Shaping a minibinder for a Rhizopus microsporus protein prenylyltransferase

The site on this protein prenylyltransferase from Rhizopus microsporus posed a mixed chemical problem. Its helices presented leucine, isoleucine and tryptophan among lysines and arginines, with a glutamate close by, so a binder had to cover a greasy surface while accommodating charges of both signs. All structures here came from modelling, and every effect on binding was a prediction from scoring those modelled interfaces, with nothing measured.

Target sequence: MNKRKELMISKHIHPDDEIRLLNLVFTIPKHSKSAVAWYHRQWIVTNYDCVQVQNEMKLCEMTCCFYKRNYYSWSYRFWILSRHQQEHTLVEKEYRTMLSWCELNISDYSGFHYLEQVMNLMNWKLCLKDQHMKWLNNLTIKFPGHESIWCHRRYCSNLYYTKDYCISQHQFVWDILNDKYMEQALEMTRLDEQRQFALKFGLWLSILEKRRCHDQYASLIDSKLIYMYRKTTPDSTLLDRQG

Starting binder, 73 residues: MSYIEYLKRNAGFPFEAALDIVLDILIPLGLRKDMLDRALEVAEEIEEYLKEGDYESAEEVIEDFIEEIKESR

Backbone model:
């Protein structure tokens, strides 16, 4: 790649031809993991005006599907989107695409991370808190026990943190721990993990509340911590009665 | 994903990411009420190293905490 950079600077290789070569290279899934090839593409795009953003987004959609956690493909995808972040329709389309992607790739941390990066570009007002949390709650209910979904809920909690938001989240955690949504789950094999993730999230949020709003919310937060503690303690009386 | 990769991906919310790790350690090993105050202290210590960009020291705090909890069982 460094020799090819020299040939491009000396005008022996045209940037359009080099992009076409890279496009062919990336149709081979093993080559879509090549850090050198992605950095070379990034260098060309930085130094020459030779790509259309719509074509770049199509390439990234293809290469992100070849291998889960393809770090370089996801990194280039965000880099190219960032260069075009003033195209608000493009960023909104990417957000909608990634909601659908995450629904189909529920355990893919890279997809959720990219969704979060896209959301950071949109201003939080454009993501419409109520619609996004409705989507996330539905996803959490349908697919219990997937840590990626709960990790995304922590990201959303950092964005939307208010007293009323926290109250709603503790109610959601309590409802999960009491199996309110069990009949809506598409799979039942990860219910123990779901309860553990919900408990962890409730405790995480309670400790965050204690730190951020110490004097104003201390007694309410302590009550919620106590209910979480009781939910994590095994009920030895039930075991004794079955014995 | 390693703890260090997770912390780097969440550099905008270092305390919140540190707390997630600390609770990951506490919940499987047994959770007591007195441990919640300790969890806050450990997450704050990790956060201070992260603010300095010192991921190596942050990892040492995590490893020391794992050992501390195993020994307290």
């Amino acid at each position: 790649m460094n020799k090819r950079k020299e040939l491009m600077i000396s005008k022996h290789i045209h940037p359009d031809d080099e992009i076409r070569l890279l496009n062919l290279v990336f149709t081979i899934p093993k080559h879509s993991k090549s850090a050198v090839a992605w950095y070379h593409r990034q260098w060309i795009v930085t130094n020459y005006d030779c790509v259309q953003v719509q074509n770049e987004m199509k390439l990234c959609e293809m290469t992100c599907c070849f291998y889960k956690r393809n770090y370089y493909s996801w990194s280039y995808r965000f880099w190219i989107l960032s260069r075009h972040q003033q195209e608000h329709t493009l960023v909104e389309k990417e957000y909608r695409t990634m909601l659908s992607w995450c629904e189909l790739n529920i355990s893919d941390y890279s997809g959720f991370h990219y969704l979060e990066q896209v959301m950071n570009l949109m201003n939080w007002k454009l993501c419409l808190k109520d619609q996004h949390m409705k989507w996330l709650n539905n996803l959490t209910i349908k697919f219990p026990g997937h840590e990626s979904i709960w990790c995304h809920r922590r990201y959303c909690s950092n964005l939307y943190y208010t007293k009323d938001y926290c109250i709603s989240q503790h109610q959601f955690v309590w409802d999960i721990l009491n199996d309110k949504y069990m009949e809506q789950a598409l799979e039942m094999t990860r219910l123990d993990e779901q309860r553990q993730f919900a408990l962890k999230f409730g405790l995480w949020l309670s400790i965050l509340e204690k730190r951020r709003c110490h004097d104003q919310y201390a007694s309410l937060i302590d009550s919620k911590l106590i209910y979480m503690y009781r939910k994590t303690t095994p009920d030895s009386t039930l075991l004794d009665r079955q014995g | 994903m390693s703890y260090i990769e997770y912390l780097k991906r969440n550099a905008g919310f270092p305390f919140e990411a540190a707390l997630d790790i600390v609770l990951d350690i506490l919940i499987p090993l047994g959770l007591r009420k007195d441990m919640l105050d300790r969890a806050l202290e450990v997450a704050e210590e990790i956060e201070e190293y992260l603010k300095e960009g010192d991921y190596e020291s942050a990892e040492e705090v995590i490893e020391d905490f794992i050992e501390e909890i195993k020994e307290s069982r």

The binder's second helix lay along the target's L203, W204, I207 and L208, with the first and third helices adding contacts on either side. Each step was compared with the parent sequence, meaning the best design up to that point. Mutations always refer to the binder.

The first step, F13L+L23D+L36I, was far inferior by the score. The variant could not be placed reliably on the target. In the parent, F13 had touched the target's N158, L36 its L203, and L23 its K200, L203, W204 and I207. Burying a carboxylate in that last, largely nonpolar pocket was the likeliest problem, although the three mutations were not separated.

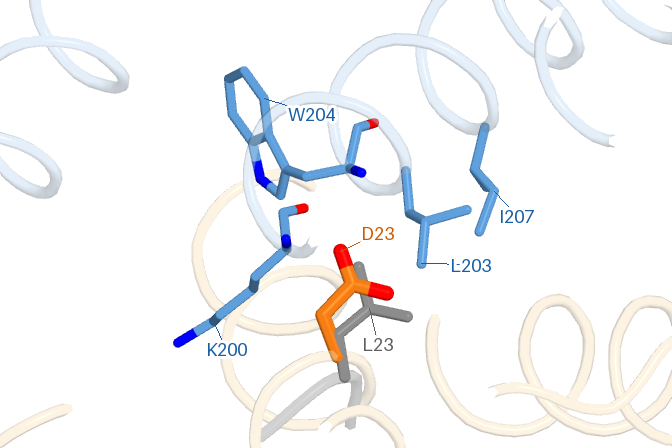
L23D laid onto the earlier pose beside target K200, L203, W204 and I207, with the old side chain gray, the new one orange and target residues blue. Dashes in these pictures mark polar contacts in a single prediction; the discussion ignores those that don't recur across predictions.

E16W+I27M+K33V was expected to be a much weaker binder. Tryptophan kept E16's contacts with target N158 and W204 but lost L208 and the salt bridge to R212. M27 added the target's L199, V33 settled against its I226, and the pose shifted, taking binder M1 off target Y109. The lost charge pair was a plausible cause, but not an isolated one.

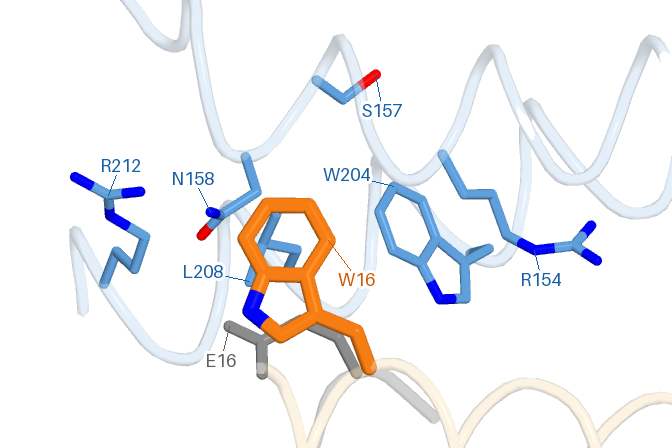
E16W among target N158, W204, L208 and R212.

With I27E, predicted affinity was lower. Isoleucine, on the second helix, had rested against target K200, whereas glutamate only grazed Q196 and formed no salt bridge with the lysine. This position seemed to need nonpolar packing more than a complementary charge.

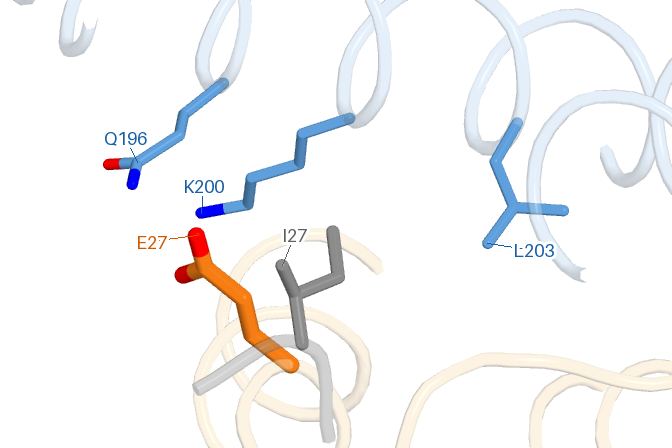
I27E near target Q196, K200 and L203.

L40Y was predicted to stabilize the complex. On the third helix, leucine had contacted only target I207. Tyrosine kept that contact and reached R211, while binder L19 picked up target L208. An aromatic ring can lie against both an aliphatic side chain and an arginine, which probably suited this border of the hydrophobic patch. The mutation joined the parent sequence.

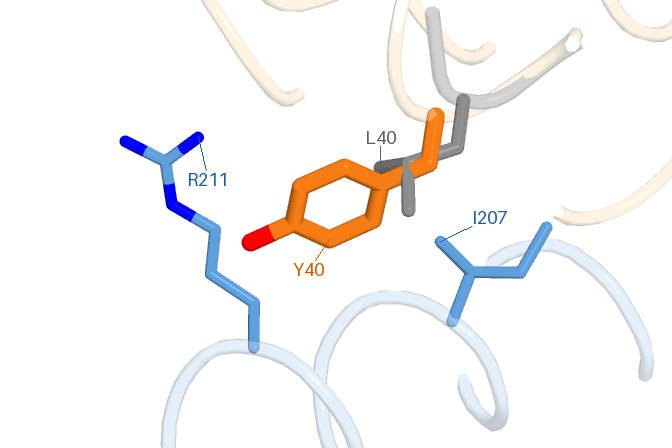
L40Y beside target I207 and R211.

D24S+K33E+Y40F was inferior by the score. Serine escaped D24's closeness to target E147, but reduced the salt bridge with K200 to a hydrogen bond. E33 stayed on target I226 and hydrogen bonded to S223, and F40 still touched I207 and R211 in a shifted pose. The weaker pairing with K200 may have outweighed the gains, though any of the three could have contributed.

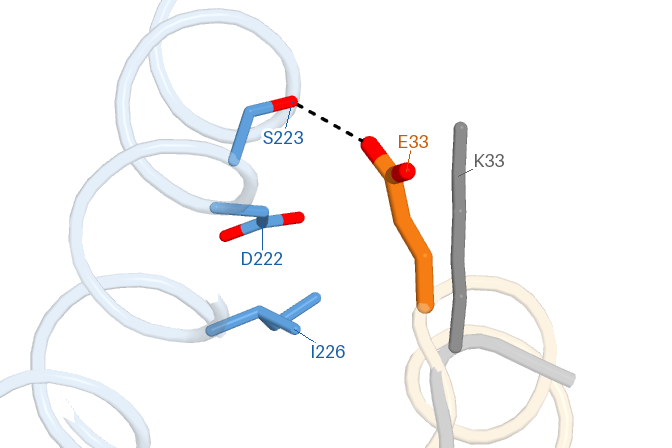
K33E near target D222, S223 and I226.

Y6D left predicted affinity about the same. The tyrosine, on the first helix, had only brushed target R154, and aspartate made no lasting contact, so in this pose there was apparently little to lose. The parent kept Y6.

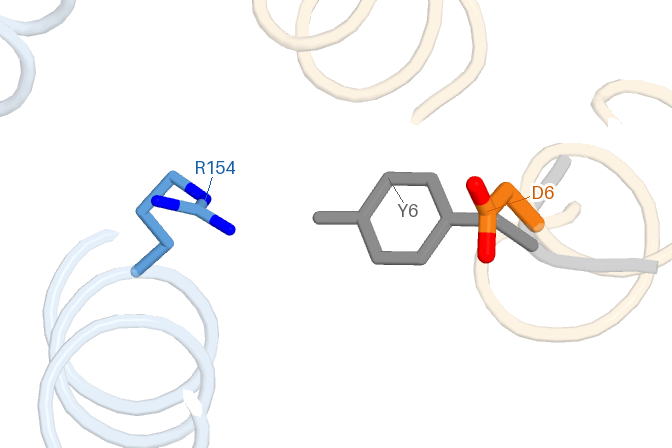
Y6D near target R154.

L23F was predicted to destabilize the complex severely. Phenylalanine retained target K200, L203 and W204 and also touched I207, but the neighboring binder residue L19 lost L208. The contacts alone hardly explained so large a drop. Perhaps the rigid ring fitted poorly in a space that suited leucine.

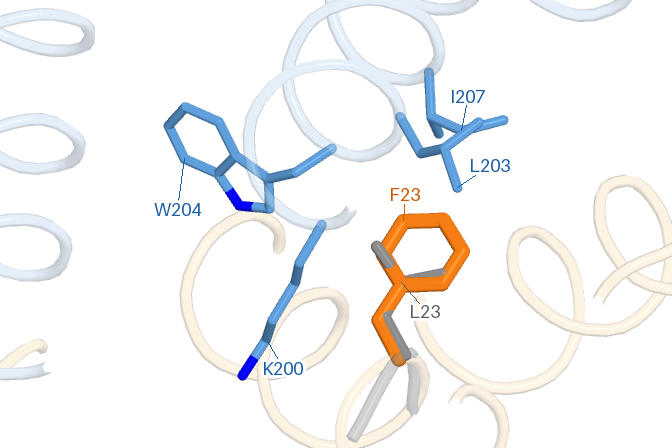
L23F among target K200, L203, W204 and I207.

K33R was essentially level by the score and was not adopted. At this third-helix position, both long, positively charged side chains leaned on target I226, with no new interaction to distinguish them.

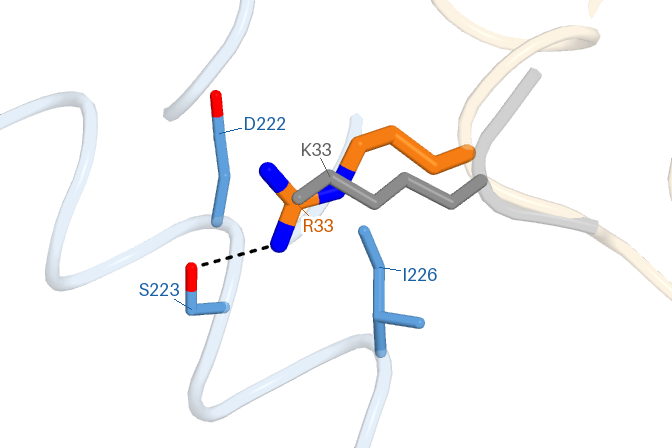
K33R beside target D222, S223 and I226.

I27M on its own was expected to be a stronger binder. Methionine preserved the packing against target K200 and extended it to L199 and Y229, presumably because its unbranched, flexible chain reached surface that isoleucine could not. It was carried forward. Its presence in the earlier E16W+I27M+K33V variant showed how a combination could hide a useful mutation.

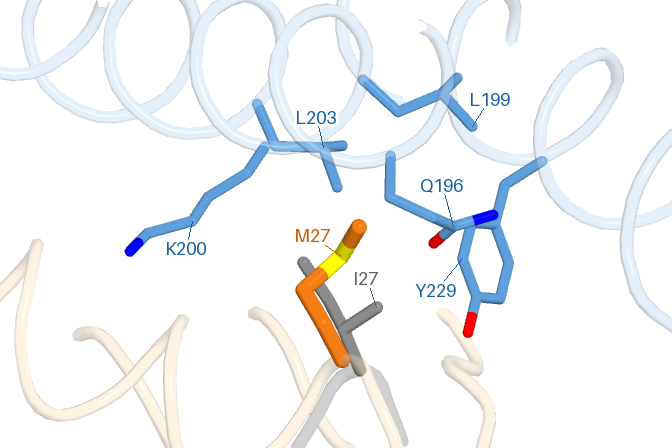
I27M among target L199, K200, L203 and Y229.

D20E+V22A+L50I was superior by the score and became the parent sequence. On the second helix, E20 kept both salt bridges to target R154 and K200 and added packing against K200, despite coming close to E147. The pose shifted so that binder Y6 lay on target C151 and hydrogen bonded to R154, while Y40 gained a hydrogen bond to R211. Positions 22 and 50 had no consistent target contact before or after. The longer acid was therefore the most direct explanation, but indirect effects from the other two mutations remained possible.

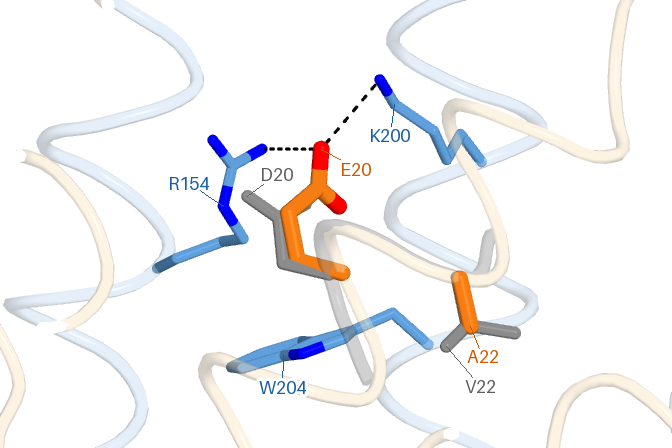
D20E and V22A, with target R154, K200 and W204.

Predicted affinity fell with Y6F. Removing the hydroxyl eliminated the hydrogen bond to target R154, and the ring also left C151. Since Y6D had been tolerated earlier, the tyrosine appeared to matter only once the shifted pose had brought it into contact.

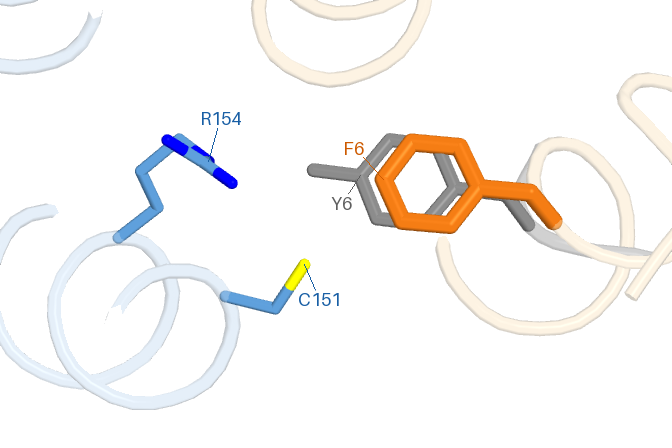
Y6F near target C151 and R154.

D24Q was predicted to destabilize the complex. Glutamine gave up the salt bridge to target K200, and the binder adopted a different pose, with Q24 touching L239 and hydrogen bonding to the backbone of L238. As with the variant containing D24S, this suggested that pairing with K200 was worth the repulsion from E147.

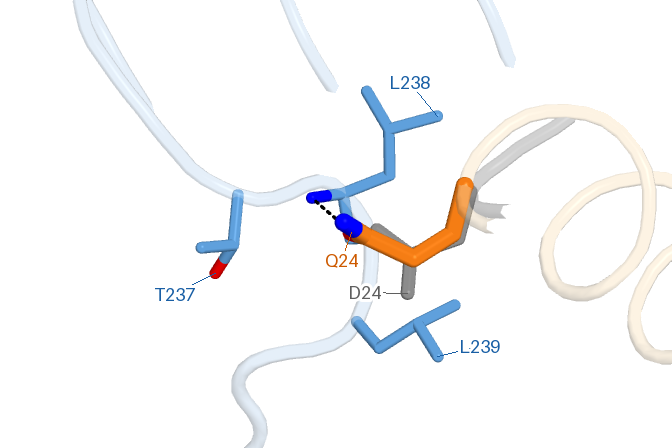
D24Q near target T237, L238 and L239, with the old binder laid onto the new pose.

R32L was expected to be a far weaker binder. The model found no dependable arrangement for the complex. R32, in the loop before the third helix, had made no persistent target contact, so the contacts did not account for this result.

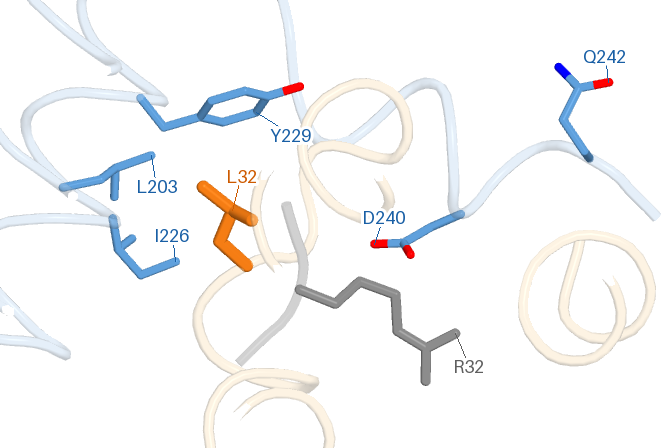
R32L with target L203, I226, Y229, D240 and Q242.

Y6W+E16K+L19I gave a much lower predicted affinity, and its placement was also uncertain. Tryptophan removed the hydroxyl that had bonded to target R154, lysine put a positive charge where E16 had paired with R212, and isoleucine altered the branching of a residue seated on W204, I207 and L208. The charge reversal was an obvious suspect, but each could have done harm.

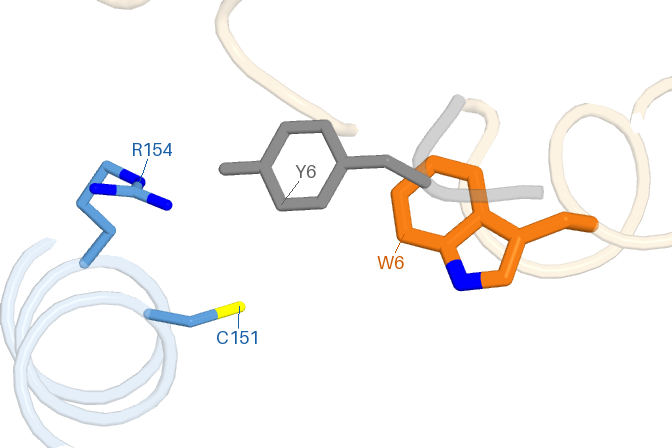
Y6W laid onto the earlier pose beside target C151 and R154.

F13Y+L31V+D37K was about even by the score. In the loops, Y13 kept the contact with target N158, while the shorter V31 left L203 and only skimmed I226. On the third helix, K37 touched target A218, where aspartate had grazed I221. These positions were either tolerant or their effects cancelled, and the parent was retained.

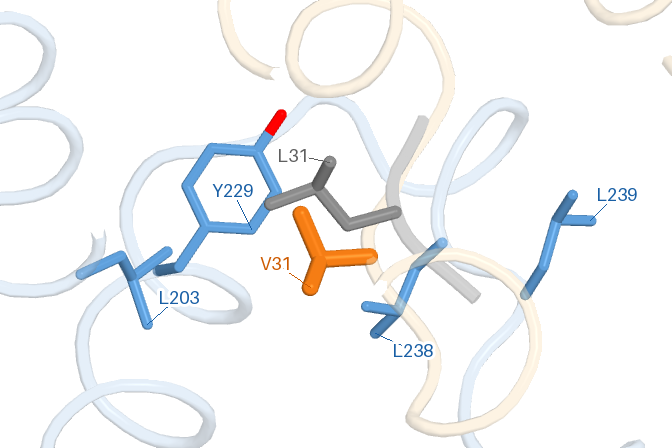
L31V near target L203, Y229, L238 and L239.

R32Q made no appreciable difference to predicted affinity and was not kept. Like arginine, glutamine had no regular contact with the target. The positive charge thus seemed dispensable, and the contrast with leucine hinted that this loop needed a polar residue, perhaps for its own conformation.

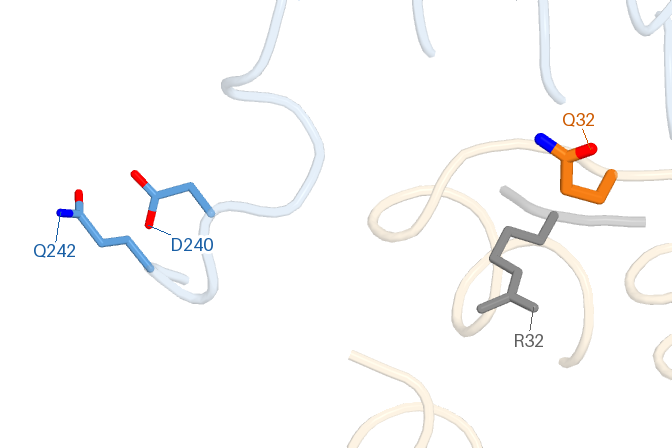
R32Q near target D240 and Q242.

Y40W was far inferior by the score. Tryptophan touched target K210 and R211 but lost I207 and the hydrogen bond to R211. As the pose shifted, binder Y6 left C151 and binder E44 lost its salt bridge to R211. Tyrosine had improved on leucine here, but the double ring was apparently too bulky to sit the same way.

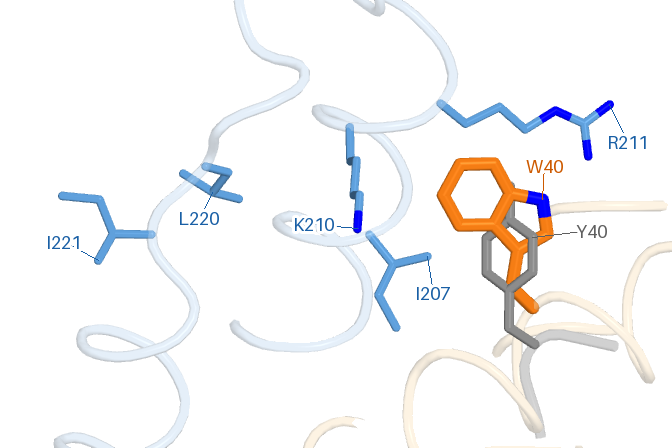
Y40W among target I207, K210, R211, L220 and I221.

The best design carried D20E+V22A+I27M+Y40 in place of L40, together with L50I. It was expected to be a much stronger binder than the starting sequence, and its interface was modelled with confidence.

Final binder: MSYIEYLKRNAGFPFEAALEIALDILMPLGLRKDMLDRAYEVAEEIEEYIKEGDYESAEEVIEDFIEEIKESR

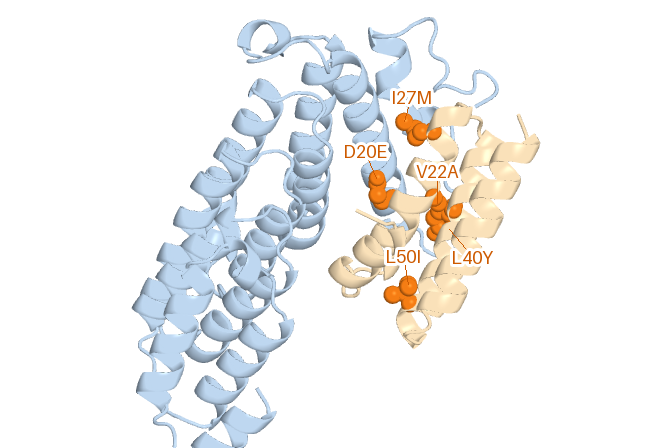
The whole final complex, with the target pale blue, the binder pale orange and side chains that differ from the start as orange spheres.

Overall, the predictions favored a closely fitted nonpolar center on the binder's second helix. F15, L19 and L23 covered the target's L203, W204, I207 and L208, with leucine preferred at 23 and methionine at 27 reaching L199 and K200. Around that center they favored acids facing the target's basic residues: E16 toward R212, E20 toward R154 and K200, and D24 toward K200, with E44 and E47 pairing with R211. Support for E16 and E20 came from combined mutations, and E44 and E47 were never varied. Tyrosines at 6 and 40 suited the flanks, each offering a ring for packing and a hydroxyl for target R154 or R211. The predictions argued against larger rings at 23 and 40, glutamate at 27, neutralizing 24, removing the hydroxyl at 6 once it was engaged, and leucine at 32, where a polar side chain was favored even without a target contact.